# Designing a nanobody against a bacterial EAL domain-containing protein

Target, a bacterial EAL domain-containing protein: MRKYLNVYTSEEERLRYAINQGYIVPYYQPLVNGKTGEIYGVEILARWQNSTTPSRSPAEFIPLAERTGLIIPLTRSLMAQVNAQMRPLFSKLPYWFHIGLN

Starting nanobody, numbered sequentially rather than by an antibody scheme: QVQLVESGGGMVQPGGSLRLSCAASGFTSSFVFLSWVRRAPGKGPEWVSTIDRLNGTTSYADSVKGRFTISRDNAKNTLYLQMNSLKPEDTALYYCTAQDLASLGPSGSGYRYWGQGTQVTVSS

Predicted starting complex, target first:
């Protein structure tokens, strides 16, 4: 029974592993003024690194994370990575620069 | 020093294709957004597409979605715009631009670098 269940590891366990290993990484979608082309912000997107499998697209794993509660550790991991990557920029960004999650 | 040099413009019939290139170098950080902006005769600037230098995240103006593809070759420091299904209203001077987040400053004046532009003419 237990050995049989381990063979059928759920998508939840795959997602938990990816979060713990840092395989879910931030991408920065520019928010652009449609007339001038000036960047006024970024939206942080979660991406499952090096995966083309449909179950690993944000459209699939974000709802799964929400249903399972993994959205909490997922969000914590993403924000830690964002902070580490953007820390050198924080004092250089204007007060109006938008940084959004999702 | 940031350098942006566009090429690949020309004359093409409606429905045709062109690929624009921009040699883009001299950036001091990885948080740089590269864009194509166009200016038709007698009109103000119009944003076309943006790609980030770090992850390659793209965005497009509605008027070009599905017809234009922005891309980057990091090894060659080159930005591309593949333009398909060209229309007369795509006629414009196309500029490569760059915006370096490390250079924005607290006021947000937007240190945006511009190339000289390359002309695209779509005529029947």
């Amino acid at each position: 029974m237990r050995k049989y269940l381990n063979v059928y590891t759920s998508e939840e366990e795959r997602l938990r592993y990816a979060i713990n290993q840092g395989y879910i990484v931030p991408y920065y979608q520019p928010l652009v003024n449609g007339k001038t082309g000036e960047i006024y912000g970024v939206e942080i997107l979660a991406r499952w690194q090096n995966s083309t499998t449909p179950s690993r697209s944000p459209a699939e794993f974000i709802p799964l994370a929400e249903r399972t509660g993994l959205i909490i550790p997922l969000t914590r991991s993403l924000m830690a990575q964002v902070n580490a990557q953007m820390r050198p920029l924080f004092s250089k960004l204007p007060y109006w620069f938008h940084i959004g999650l999702n | 020093q940031v350098q942006l040099v566009e090429s690949g413009g020309g004359m093409v019939q409606p429905g045709g294709s062109l690929r624009l290139s921009c040699a883009a170098s001299g950036f001091t950080s990885s948080f740089v957004f590269l864009s194509w902006v166009r200016r038709a005769p007698g009109k103000g600037p119009e944003w076309v597409s943006t790609i980030d230098r770090l992850n390659g995240t793209t965005s497009y103006a509605d008027s070009v979605k599905g017809r234009f593809t922005i891309s980057r070759d990091n090894a060659k420091n080159t930005l591309y715009l593949q333009m398909n299904s060209l229309k007369p209203e795509d006629t414009a001077l196309y500029y490569c631009t760059a915006q370096d987040l490390a250079s924005l400053g607290p006021s947000g004046s937007g240190y945006r670098y511009w190339g000289q532009g390359t002309q695209v003419t779509v005529s029947s």

Every structure and effect on binding described here comes from computation, not experiment.

## Round 1: D52H

Problem: My colleague expects D52H to weaken binding relative to the starting design. Do you agree?

Solution: Yes, predicted binding is far weaker. In CDR2, D52 only grazes target Y28. The histidine variant cannot be placed reliably on the target, so no contacts explain the loss. The starting sequence remains the working design.

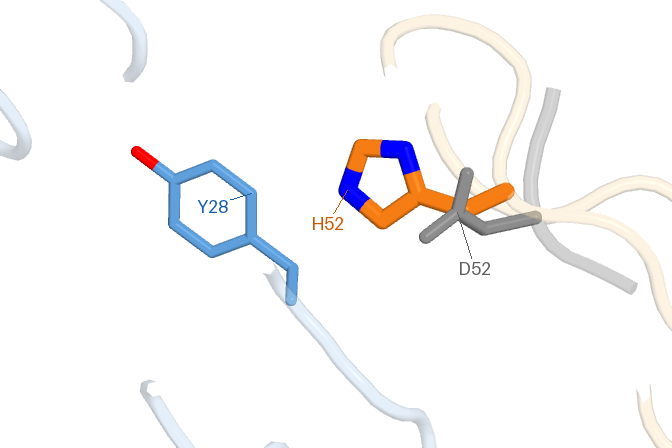
D52H beside target Y28, with the old side chain gray, the new one orange and the target blue. Dashes in these pictures mark polar contacts in a single prediction; some don't hold up in repeat predictions, and the text doesn't count them.

## Round 2: F33H/L54M/T58L

Problem: Is F33H/L54M/T58L worth making?

Solution: Probably not; binding is predicted to fall sharply. In CDR1, F33 rests against target P30, I39 and V42. In CDR2, L54 meets target Y28 and T58 brushes target Q29. The variant has no dependable bound structure. A polar histidine may suit F33's hydrophobic patch poorly, but its effect is not isolated.

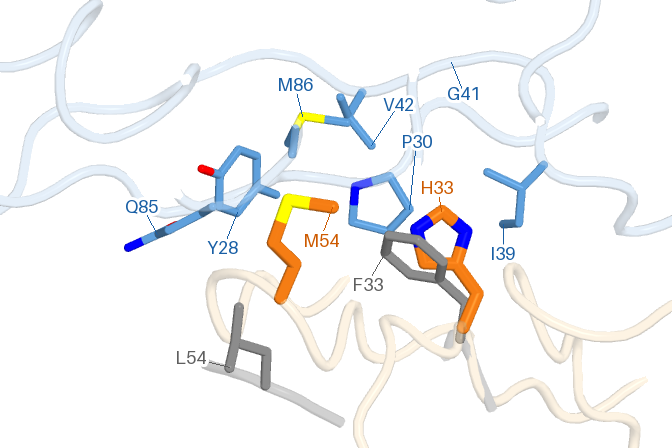
F33H and L54M overlaid on the earlier pose, with target Y28, P30, I39 and V42.

## Round 3: S30D/D52H/T57G

Problem: If we make S30D/D52H/T57G, do we lose affinity?

Solution: No, a large gain is predicted, and this becomes the working design. Binder H52 now lies against target Y28. G57 gives up threonine's packing on target Y28 and Q29, while binder N55 gains hydrogen bonds to the backbone of target P26 and Y28. Binder position 30 makes no lasting contact before or after.

Since D52H fails alone, context matters. Removing the side chain at 57 may let CDR2 settle against the target strand in a way that accommodates histidine.

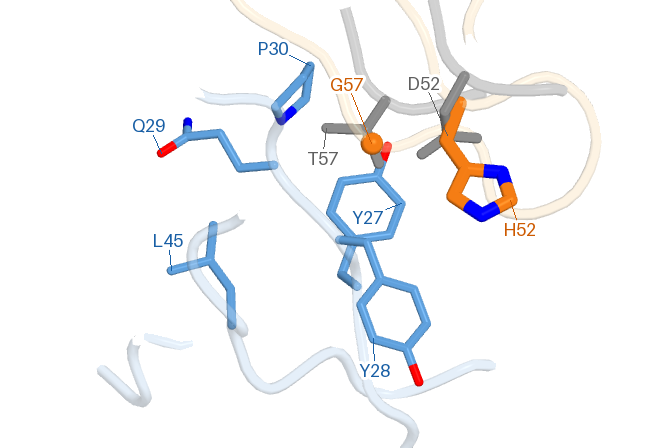
T57G and D52H with target Y27, Y28, Q29 and P30.

## Round 4: F31V/A102V/R112G

Problem: Does F31V/A102V/R112G bind more poorly than the working design, as my colleague predicts?

Solution: Yes, computed binding is much poorer. Binder F31 covers target Y28, Q85, M86 and L89. In CDR3, A102 skims target L89 and K92, and R112 hydrogen-bonds to the target's T36 backbone. None of the replacements holds a contact, and the binder shifts. Shrinking the large side chains plausibly removes anchors.

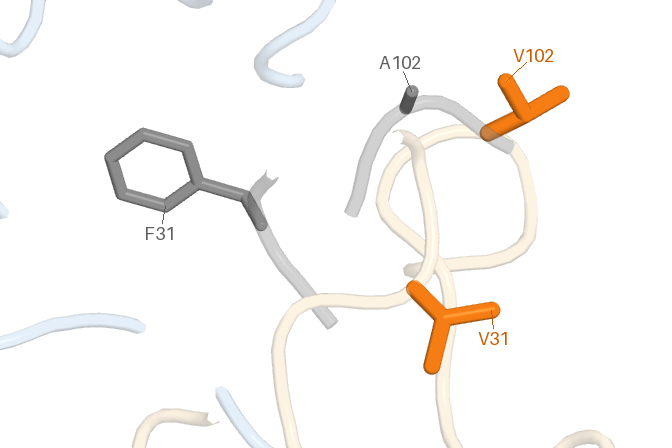
F31V and A102V, with the old binder overlaid on the new pose and no target residue close enough to draw.

## Round 5: G56E/Q99V/S107N

Problem: I am thinking about G56E/Q99V/S107N. Is it worth it?

Solution: Probably not; predicted binding falls. Binder E56 leans on target Y27, replacing glycine's backbone hydrogen bond. In CDR3, V99 lacks glutamine's amide and loses the bond to the target's I39 backbone, while N107 stays peripheral near target W96. The lost hydrogen bonds may account for the decline.

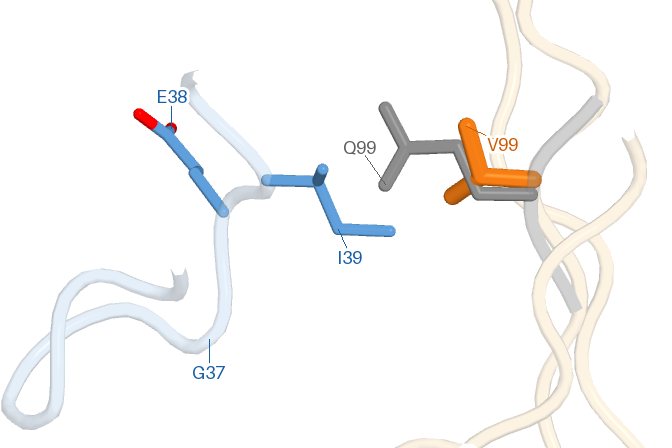
Q99V with target G37, E38 and I39.

## Round 6: F31I/G56D/S59T

Problem: Does F31I/G56D/S59T cost us affinity?

Solution: Yes, modelled affinity falls. The binder shifts, and I31 loses phenylalanine's hold on the patch around target M86. Binder D56 loses the backbone hydrogen bond to target Y27, and T59 still touches target P30 but no longer bonds to its backbone. As with valine, an aliphatic residue at 31 seems a poor substitute for a ring, though the other changes may contribute.

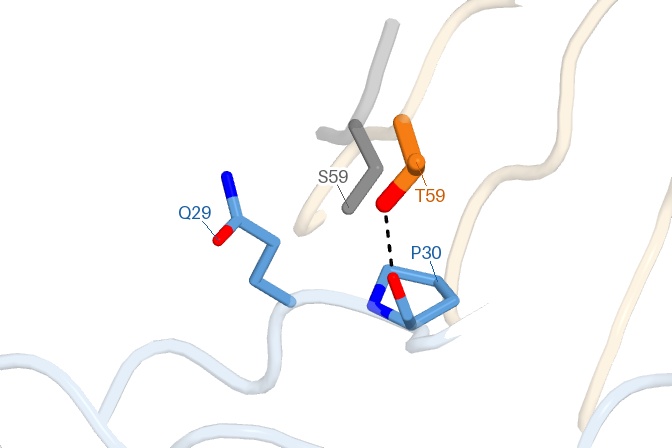
S59T with target Q29 and P30.

## Round 7: F31W

Problem: My colleague expects F31W to bind more poorly than the working design. Is that so?

Solution: No, it is predicted to bind more strongly, and F31W joins the working design. Tryptophan keeps the contacts with target Y28, Q85, M86 and L89 and adds a hydrogen bond to that Q85's backbone. Its indole offers a broad aromatic face plus an NH donor that phenylalanine lacks, which likely explains the gain. Elsewhere, binder R112 gains a salt bridge with target E38, while binder G56 loses its bond to target Y27.

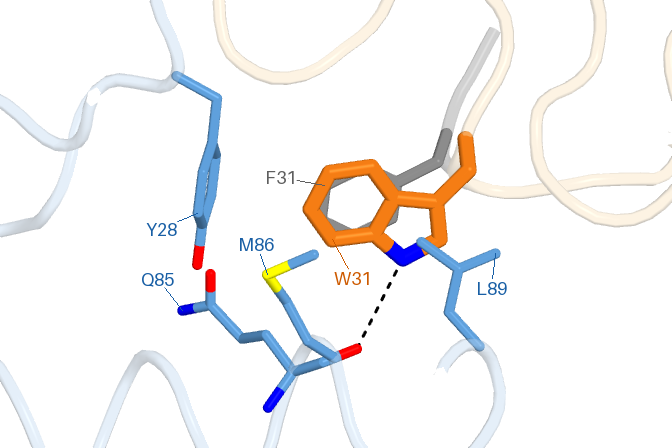
F31W with target Y28, Q85, M86 and L89.

## Round 8: H52V/N55W/L101Y

Problem: Would H52V/N55W/L101Y be worthwhile?

Solution: Probably not; binding is expected to weaken. Binder V52 contacts target P30 instead of Y28, and W55 reaches target Q85 but forfeits asparagine's bonds to the target backbone. In CDR3, Y101 hydrogen-bonds to the target's I39 backbone, yet binder L104 loses its packing on target P94 and F97. The new contacts apparently do not repay those lost.

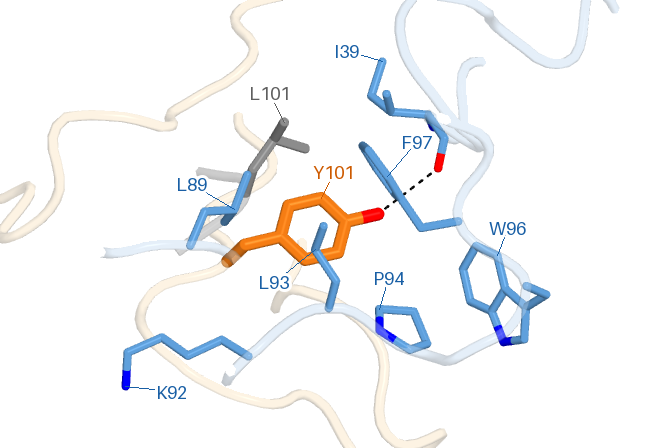
L101Y with target I39, L89, L93, P94 and F97.

## Round 9: L101F/L104T/P106A

Problem: If we make L101F/L104T/P106A, do we lose affinity?

Solution: Yes, predicted affinity drops steeply. Binder F101 keeps target I39 and F97 and trades target L89 for L93 and P94. The smaller, polar T104 leaves target P94 and F97, and A106 loses proline's glancing contacts. Binder W31 also loses its bond to target Q85. Together, the changes probably spoil CDR3's hydrophobic fit.

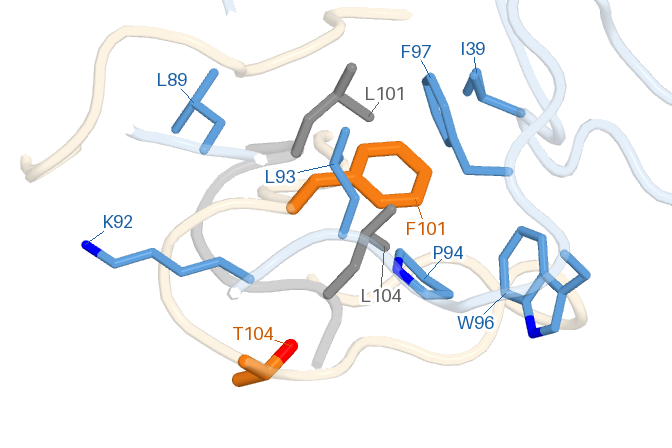
L101F and L104T with target I39, L89, K92, L93, P94 and F97.

## Round 10: N55M/S59I/L101F

Problem: A colleague predicts weaker binding for N55M/S59I/L101F. What is your opinion?

Solution: I agree; computed binding is far weaker. Binder M55 and I59 still touch the target, but their nonpolar side chains lose the hydrogen bonds to its backbone at P26, Y28 and P30. Binder F101 again exchanges target L89 for L93. This suggests that the target strand needs polar partners, although no single change can be blamed.

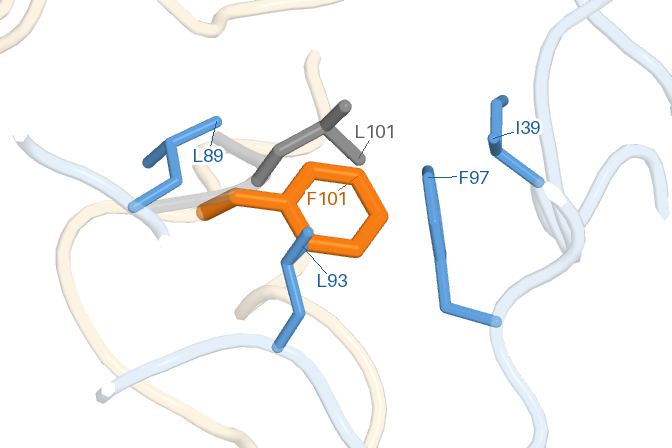
L101F with target I39, L89, L93 and F97.

## Round 11: G57Y

Problem: Is G57Y worth a try?

Solution: Probably not; a large loss of binding is predicted. Where glycine makes only light contact, tyrosine presses against target Y27, Q29 and L45 and hydrogen-bonds to that Q29. However, binder H52 loses its packing on target Y28, and binder N55 loses its bonds to the target backbone. The added bulk seems to pry its neighbours away.

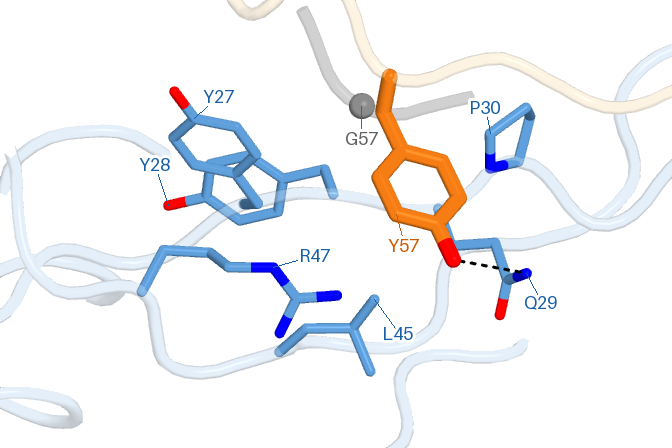
G57Y with target Y27, Y28, Q29 and L45.

## Round 12: H52D

Problem: Do we give up affinity with H52D?

Solution: Yes, predicted affinity falls greatly. Histidine sits against target Y28, and restoring aspartate leaves no trustworthy complex to inspect. Read alongside round 1, this shows that the preferred residue at binder position 52 depends on the rest of the design.

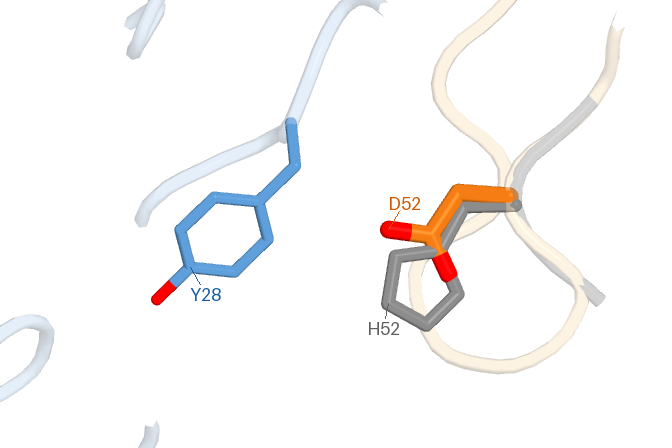
H52D overlaid on the earlier pose, beside target Y28.

## Round 13: L101R

Problem: Is L101R a poorer binder than the working design, as my colleague expects?

Solution: Yes, it is predicted to be far poorer. Binder L101 nestles among target I39, L89 and F97, whereas the arginine variant finds no convincing placement. The cost of burying a charge among these hydrophobic residues is a likely reason.

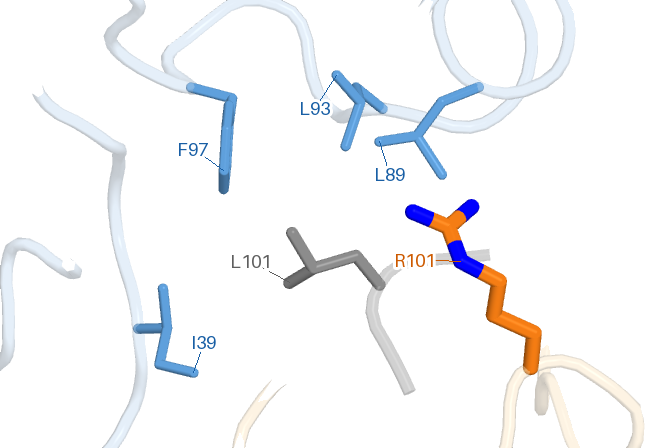
L101R overlaid on the earlier pose, with target I39, L89, L93 and F97.

## Round 14: G56D

Problem: I am considering G56D. Is it worth it?

Solution: Probably not; modelled binding declines. Aspartate makes fuller contact with target Y27 than glycine does, so the contacts do not explain the result. Perhaps CDR2 relies on glycine's backbone freedom or tolerates a negative charge poorly here. Either would fit rounds 5 and 6.

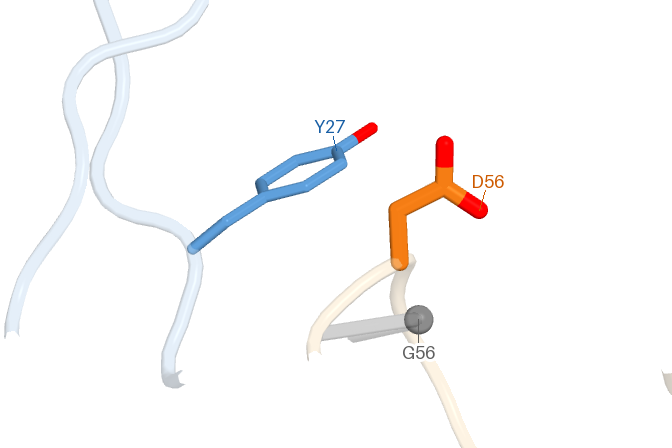
G56D beside target Y27.

## Round 15: P106E

Problem: If we make P106E, do we lose affinity?

Solution: No, predicted affinity stays about the same. Binder P106 only skirts the target from K92 to Y95, and glutamate makes no persistent contact, so there seems little to lose. The working design keeps proline.

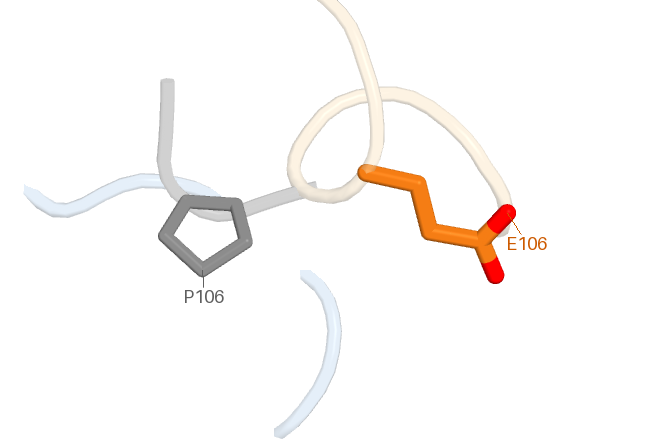
P106E, with the old binder overlaid on the new pose and no target residue close enough to draw.

## Round 16: N55Q

Problem: My colleague expects N55Q to weaken binding. Do you?

Solution: Yes, computed binding is weaker. Glutamine preserves the hydrogen bonds to the backbone of target P26 and Y28 and the packing on target Y27 and Y28. Binder W31, however, loses its bond to target Q85. The longer side chain may subtly alter how the binder sits.

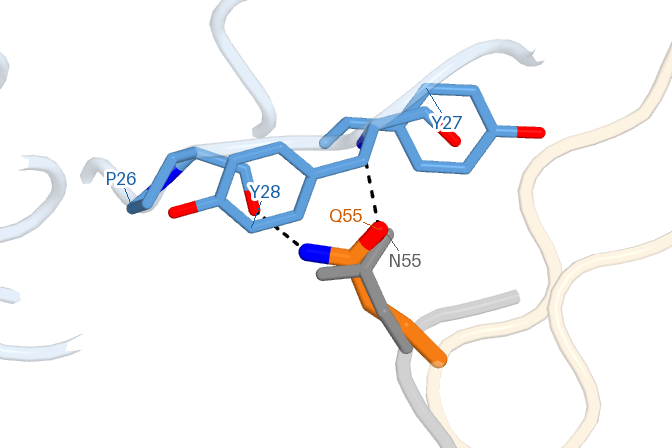
N55Q with target P26, Y27 and Y28.

## Round 17: S107I

Problem: Is S107I worth making?

Solution: Probably not; binding is predicted to fall. Serine lightly touches target P94 and W96, whereas isoleucine lies against target T36 and G37, with a backbone hydrogen bond to the former. Meanwhile, binder W47, Q99 and G105 lose their bonds to target G34, I39 and K92, respectively. CDR3 appears to rearrange at a net cost.

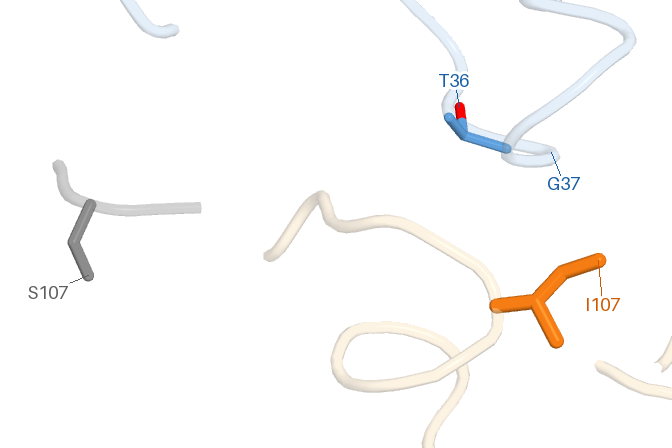
S107I with target T36 and G37, the old binder overlaid on the new pose.

## Round 18: G57A/L104D/R112Y

Problem: Does G57A/L104D/R112Y cost affinity?

Solution: Yes, a large drop is predicted. Binder A57 meets target Y27 while binder N55 loses its bonds to the target backbone, echoing G57Y. Binder D104 swaps packing on target P94 and F97 for a salt bridge with target K92. Binder Y112 still touches target E38 but loses arginine's salt bridge there and its hydrogen bond to target T36. Any of these could contribute, and none is kept.

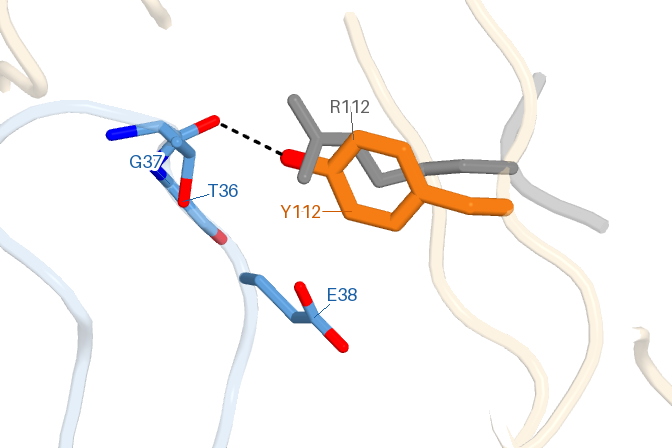
R112Y with target T36, G37 and E38.

## The final design and what the target wants

The best design carries S30D/F31W/D52H/T57G, from rounds 3 and 7, and is predicted to bind far more strongly than the start, with a confidently modelled interface.

Final sequence: QVQLVESGGGMVQPGGSLRLSCAASGFTSDWVFLSWVRRAPGKGPEWVSTIHRLNGGTSYADSVKGRFTISRDNAKNTLYLQMNSLKPEDTALYYCTAQDLASLGPSGSGYRYWGQGTQVTVSS

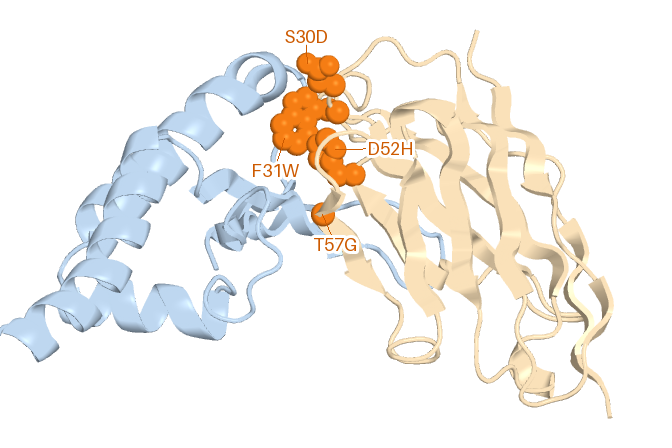
The final complex, with the target pale blue, the binder pale orange and the side chains that differ from the start as orange spheres.

The predictions favor a large aromatic at binder position 31, with tryptophan the best tried, covering target Y28, Q85, M86 and L89. They also favor leucines at binder positions 101 and 104 against the hydrophobic surface of target I39, L89, P94 and F97. Binder F33 and framework W47 add aromatic packing around target P30 and V32.

Along the target strand from P26 to P30, they favor short hydrogen-bonding side chains at binder N55 and S59, glycines at 56 and 57 and, in that setting, H52 against target Y28. Binder Q99 and R112 supply polar links to the target loop from T36 to I39. Binder position 106 tolerates glutamate, and D30 has no demonstrated role. The evidence for binder positions 33, 59, 99, 104 and 112 comes only from combined changes, and W47 is never varied.

The predictions argue against smaller aliphatic residues at binder position 31, a charge at 101, a longer side chain at 55, added bulk at 56 or 57, and isoleucine at 107. New contacts tend not to pay when they displace existing hydrogen bonds to the target's backbone.